# Mutating an antibody against a molybdopterin synthase sulfur carrier subunit

## The starting design

The starting design is an antibody Fv, a pair of heavy and light variable domains, modelled against the molybdopterin synthase sulfur carrier subunit of an unclassified Flavihumibacter. All structures and outcomes here come from computer prediction, and none has been tested experimentally.

Target sequence: MNEQELQIQVFGQLTEVIGKTNINLPYTGTTGQFKTALLQAYPALANNRFVIAVDKQVLQEDGVILPGAKIALLPPFSGG

Starting design: VH: EVQLLESGPELVRLGASVKVSCKASGYTFTDYEIYWVKQSHGKSLEWIGYIVPEYDITSYNQKFKGKATLTVDKSSSTAFMHLNSLTSEDSAVYYCARSSRDDDTGPVTFYWGQGTSVTVSS VL: DIVMTQAAPSVPVTPGESVSISCRSSKSLLKYGGVELLYWFLQRPGQSPQLLIYRVSNRASGVPDRFSGSGSGTAFTLRISKVEAEDVGVYYCMQGEYLPYTFGGGTKLDVK

Residues are numbered sequentially along each chain. Heavy CDR-H2 covers the target's strands around Phe11 and Leu74 and reaches its tail at Phe77. Heavy CDR-H3 runs along target Thr15 to Asn22. The light chain meets the helical residues Gln13, Glu16, Val17 and Asn47 of the target, and Pro76 in its tail.

Each variant is compared with the parent, the best design up to that point.

## Heavy Val52Thr

Q: What does heavy Val52Thr do?

A: Predicted binding is weaker. In CDR-H2, valine rests against target Phe11 and Leu74, while the threonine variant cannot be placed reliably. Threonine is similar in shape, but its hydroxyl probably suits this greasy patch poorly. Valine stays.

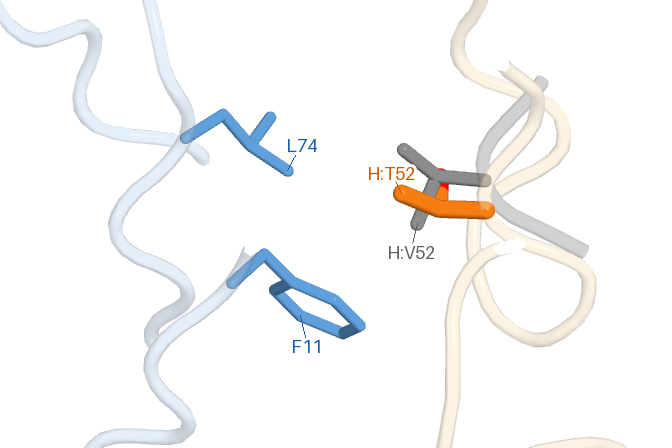
Heavy Val52Thr beside target Phe11 and Leu74, with the old side chain gray, the new one orange and target residues blue. Dashes in these pictures mark polar contacts in a single prediction; a bond that most other predictions lack is treated as absent in the text.

## Heavy Val108Leu

Q: How does heavy Val108Leu compare?

A: Predicted binding is about the same. Either side chain lies against target Glu16 from CDR-H3. Heavy Arg101 and light Arg55 gain salt bridges to Glu16, but heavy Asp31 loses its hydrogen bond to target Gln9, among other losses. The changes may cancel, and valine stays.

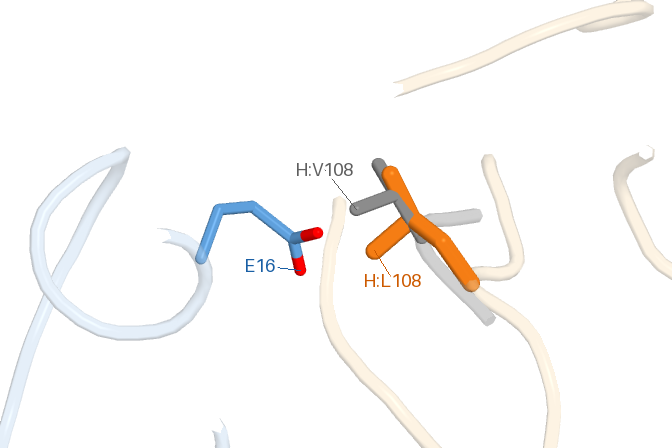
Heavy Val108Leu beside target Glu16.

## Light Arg55Tyr

Q: What follows from light Arg55Tyr?

A: Predicted binding is much weaker. The CDR-L2 arginine lies against target Glu16, and with tyrosine no dependable arrangement of the complex emerges. The acidic glutamate probably favors a flexible, positive neighbor over a rigid, neutral ring. Arginine is kept.

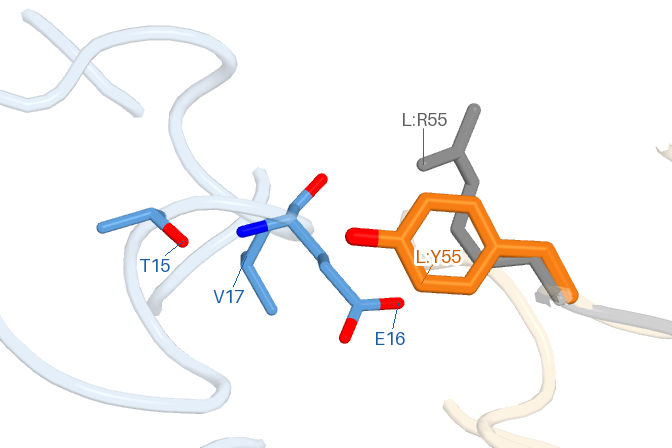
Light Arg55Tyr, laid onto the parent's pose, with target Thr15, Glu16 and Val17.

## Light Tyr98Glu

Q: How does light Tyr98Glu fare?

A: Predicted binding is stronger, and this variant becomes the parent. The CDR-L3 tyrosine has no consistent target contact, and glutamate only grazes target Gln13 and Ser78. Elsewhere, heavy Tyr50 gains contact with target Phe77, heavy Ile57 reaches target Lys56, and heavy Tyr55 replaces heavy Asp31 in bonding to target Gln9. The benefit may be indirect, from a resettled interface.

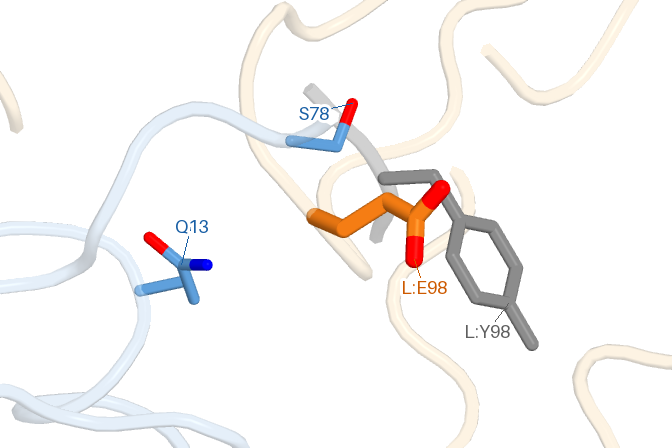
Light Tyr98Glu with target Gln13 and Ser78.

## Light Tyr101Ile

Q: What happens with light Tyr101Ile?

A: The mutation weakens predicted binding. This CDR-L3 tyrosine lies against target Gln13 and hydrogen-bonds to its backbone and side chain. Isoleucine is shorter, has no hydroxyl and makes no lasting contact, which likely explains the loss. Tyrosine stays.

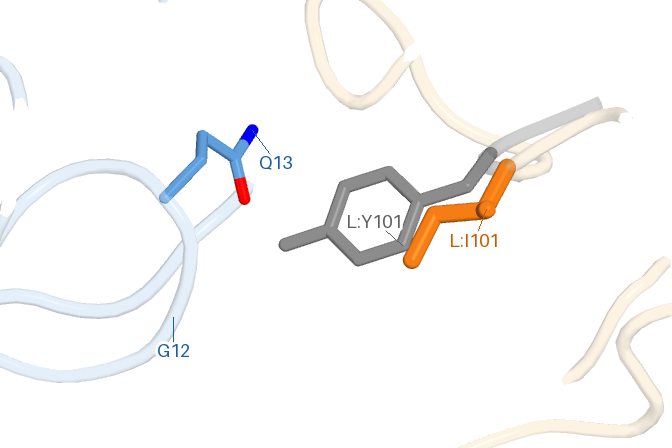
Light Tyr101Ile with target Gly12 and Gln13.

## Light Lys31Asn

Q: What is the effect of light Lys31Asn?

A: Predicted binding hardly changes. The CDR-L1 lysine leans on target Asn47, which asparagine only brushes, and light Tyr32 loses its backbone hydrogen bond to that residue. Neither these contacts nor the positive charge seem essential. Lysine remains.

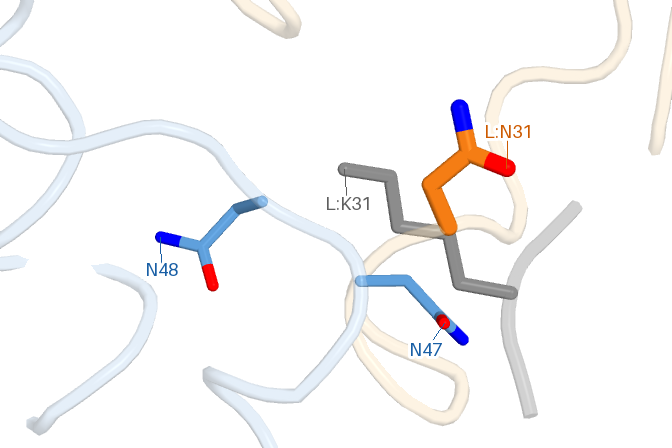
Light Lys31Asn with target Asn47 and Asn48.

## Light Tyr101Phe

Q: How does light Tyr101Phe compare?

A: Weaker binding is predicted. Phenylalanine keeps the ring against target Gln13 but loses the hydrogen bonds, and several heavy-chain contacts shift. Since only the hydroxyl is removed, a ring alone appears insufficient here. Tyrosine is retained.

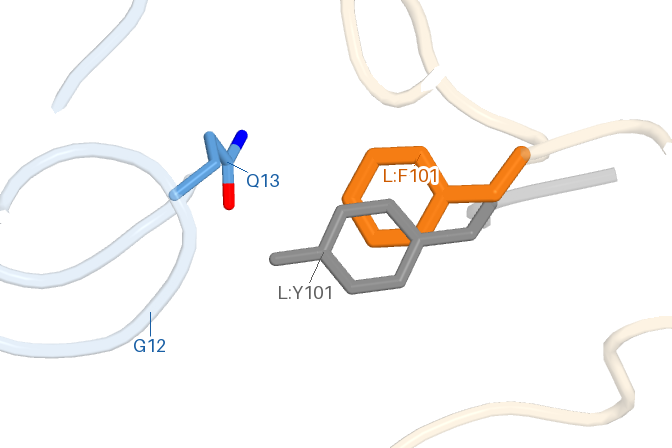
Light Tyr101Phe with target Gly12 and Gln13.

## Heavy Arg101Leu

Q: What does heavy Arg101Leu do?

A: Predicted binding holds level. In the parent, this CDR-H3 arginine forms a salt bridge with target Glu16. Leucine instead settles against target Thr15, Gly19 and Lys20, and light Val35 gains contact with target Val17. The new packing may offset the lost charge pair. Arginine stays.

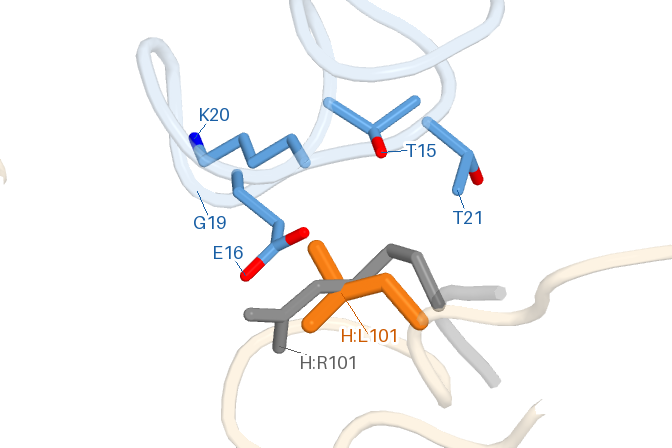
Heavy Arg101Leu with target Thr15, Glu16, Gly19, Lys20 and Thr21.

## Light Leu99Trp

Q: What comes of light Leu99Trp?

A: This variant is predicted to bind more weakly. The CDR-L3 leucine nestles against target Pro75, Pro76 and Phe77 while its backbone hydrogen-bonds to Ser78. Tryptophan touches Ser78 but loses the rest, probably because it is too bulky to sit so close to the tail. Leucine is kept.

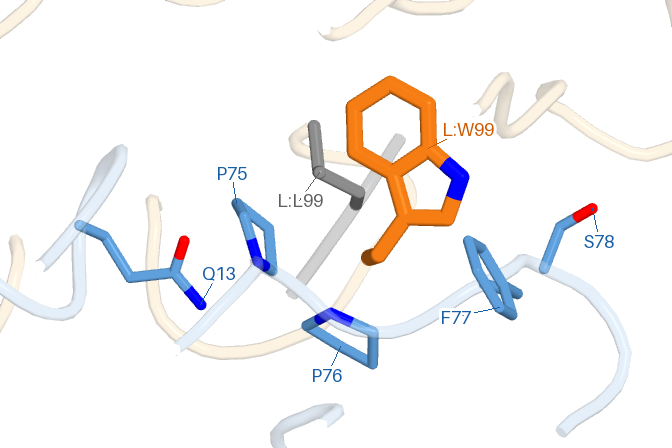
Light Leu99Trp with target Gln13, Pro75, Pro76, Phe77 and Ser78.

## Light Glu98Asp

Q: How does light Glu98Asp fare?

A: There is little change in predicted binding. Glutamate skims target Gln13 and Ser78, while the shorter aspartate skims Gln13 and Arg49. Light Leu99 loses one of its backbone bonds to Ser78. Either acid seems acceptable at this edge, and glutamate remains.

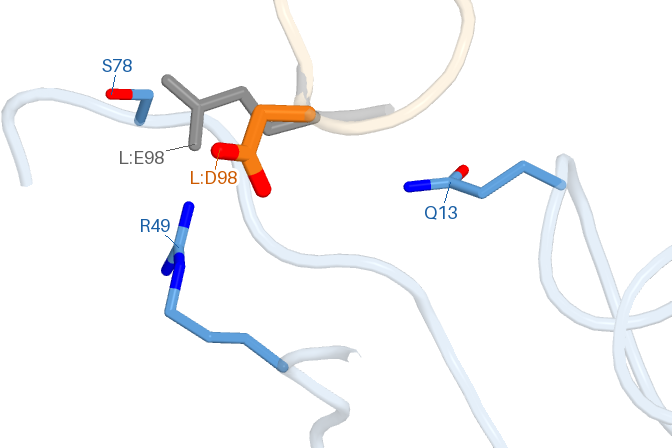
Light Glu98Asp with target Gln13, Arg49 and Ser78.

## Light Tyr101Leu

Q: What follows from light Tyr101Leu?

A: Predicted binding weakens. Leucine makes only glancing contact with target Gln13 and loses tyrosine's hydrogen bonds to it. Isoleucine, phenylalanine and leucine all lack the hydroxyl, which points to those bonds as the common cause. Tyrosine stays.

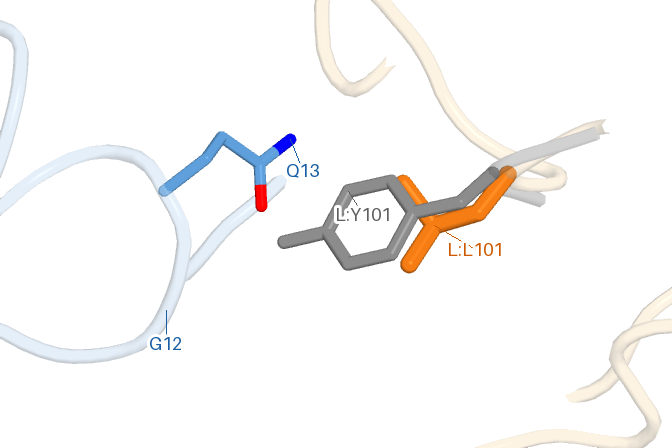
Light Tyr101Leu with target Gly12 and Gln13.

## Light Glu97Phe

Q: What happens with light Glu97Phe?

A: Stronger binding is predicted, making this the new parent. The CDR-L3 glutamate hydrogen-bonds to target Gln13 through its backbone. Phenylalanine lightly touches target Gln13, Asn47 and Asn48, and the backbone of heavy Asp31 gains a bond to target Gln9. A neutral ring may suit this uncharged patch better than an acid, though such faint contacts do not fully explain the gain.

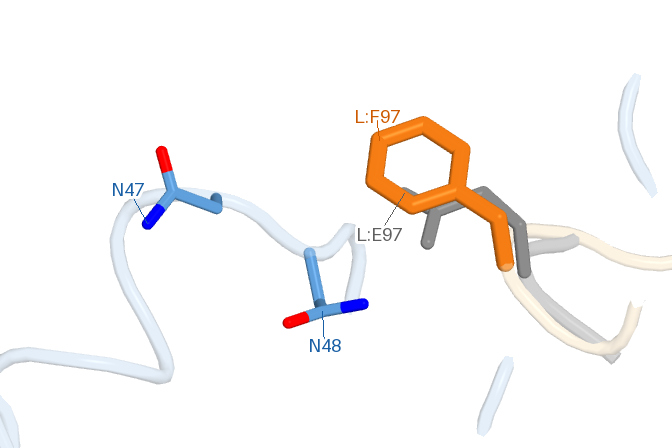
Light Glu97Phe with target Asn47 and Asn48.

## Light Val35Ala

Q: What is the effect of light Val35Ala?

A: Predicted binding becomes far weaker. The CDR-L1 valine makes a hydrophobic contact with target Val17, whereas alanine only grazes Glu16. Trimming the branched side chain probably leaves a gap against the helix. Valine is retained.

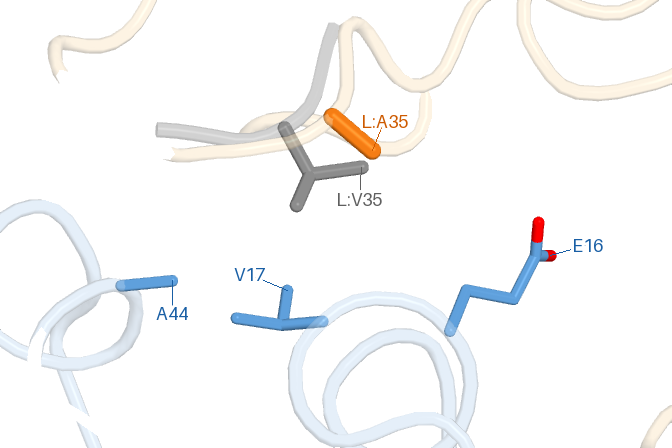
Light Val35Ala with target Glu16, Val17 and Ala44.

## Heavy Ser99Arg

Q: How does heavy Ser99Arg compare?

A: It strengthens predicted binding and is carried forward. The short CDR-H3 serine has no regular contact with the target. Arginine extends along target Gly12 and Gln13 and forms a salt bridge with Glu16, while heavy Ser100 gains a hydrogen bond to target Thr15. Reach and complementary charge probably both help.

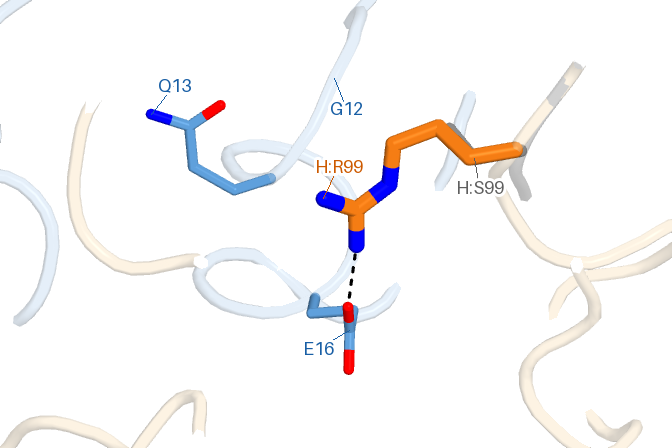
Heavy Ser99Arg with target Gly12, Gln13 and Glu16.

## Light Lys31Tyr

Q: What does light Lys31Tyr do?

A: Binding is predicted to be weaker. Tyrosine trades lysine's contact with target Asn47 for contacts with Val17 and Asn48, including a hydrogen bond to Asn48. However, heavy Arg99 loses its packing against target Gln13, and heavy Ser100 its bond to target Thr15. Since asparagine was tolerated, the ring's bulk is a likelier cause than the lost charge. Lysine stays.

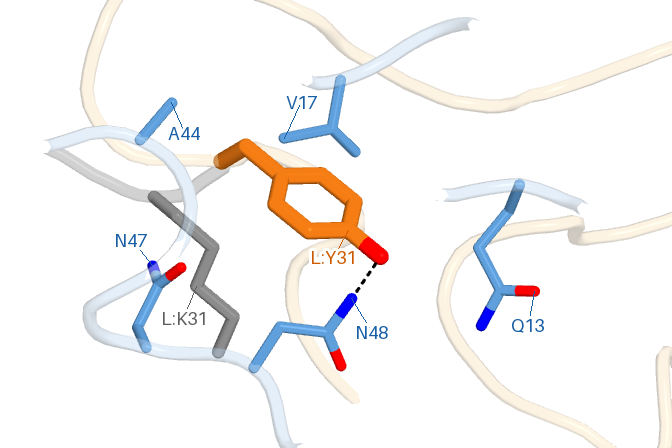
Light Lys31Tyr with target Gln13, Val17, Ala44, Asn47 and Asn48.

## Light Tyr32Phe

Q: What comes of light Tyr32Phe?

A: Predicted binding is essentially unchanged. Both residues hydrogen-bond from the CDR-L1 backbone to target Asn47, so the hydroxyl seems dispensable here, unlike that of light Tyr101. The parent keeps tyrosine.

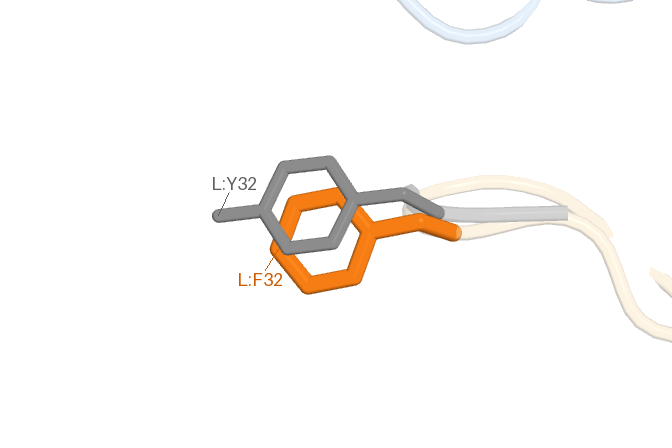
Light Tyr32Phe, with no target residue near enough to be drawn.

## Heavy Ile57Val

Q: How does heavy Ile57Val fare?

A: The result is weaker predicted binding. In CDR-H2, isoleucine fits against target Lys56, Val58 and Leu74. Valine, one carbon smaller, only just reaches Leu74, and heavy Ser100 loses its bond to target Thr15. Valine probably underfills the site, so isoleucine stays.

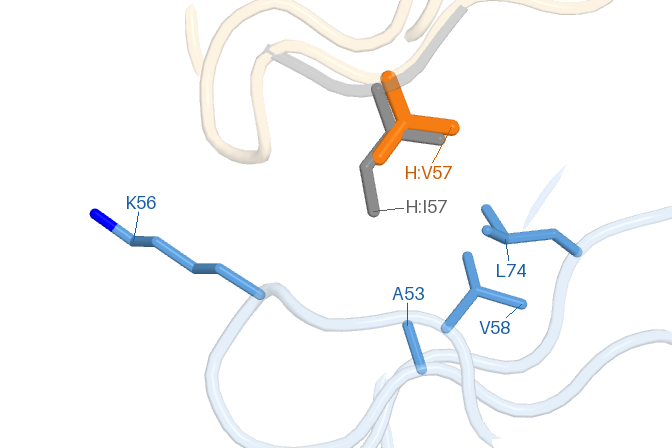
Heavy Ile57Val with target Ala53, Lys56, Val58 and Leu74.

## The final design

The best design combines light Tyr98Glu, light Glu97Phe and heavy Ser99Arg. Its predicted binding is far stronger than that of the starting design, and its interface is modelled with confidence. In this model, light Phe97 rests against target Asn47 and bonds to target Gln13 through its backbone.

Final design: VH: EVQLLESGPELVRLGASVKVSCKASGYTFTDYEIYWVKQSHGKSLEWIGYIVPEYDITSYNQKFKGKATLTVDKSSSTAFMHLNSLTSEDSAVYYCARRSRDDDTGPVTFYWGQGTSVTVSS VL: DIVMTQAAPSVPVTPGESVSISCRSSKSLLKYGGVELLYWFLQRPGQSPQLLIYRVSNRASGVPDRFSGSGSGTAFTLRISKVEAEDVGVYYCMQGFELPYTFGGGTKLDVK

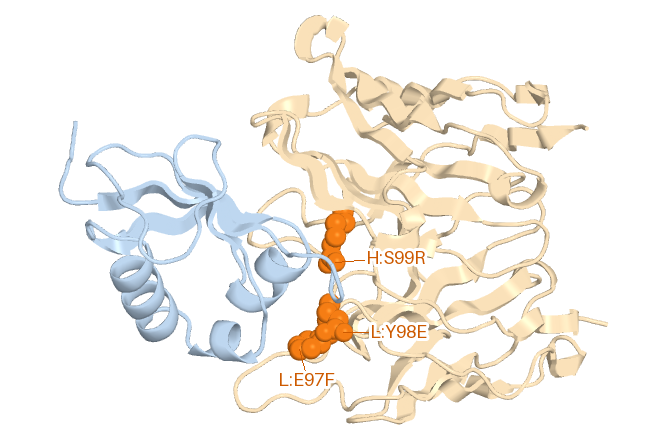
The whole final complex, with the target pale blue, the binder pale orange and the side chains that differ from the start as orange spheres.

## What this target wants from a binder

The predictions favor positive side chains around target Glu16, supplied by light Arg55 and heavy Arg99, and a hydrogen-bonding tyrosine at light 101 for target Gln13. They also favor closely fitted aliphatic side chains: light Val35 against target Val17, heavy Val52 against target Phe11, heavy Ile57 against target Val58 and Leu74, and light Leu99 along the target's tail.

At the edge of the interface, the models prefer phenylalanine to glutamate at light 97 and an acid to tyrosine at light 98, for less certain reasons. They tolerate leucine at heavy 101 or 108, asparagine at light 31 and phenylalanine at light 32.

The predictions argue against shrinking light Val35 or heavy Ile57, making heavy Val52 polar, removing the hydroxyl of light Tyr101, or placing a large ring at light 31, 55 or 99.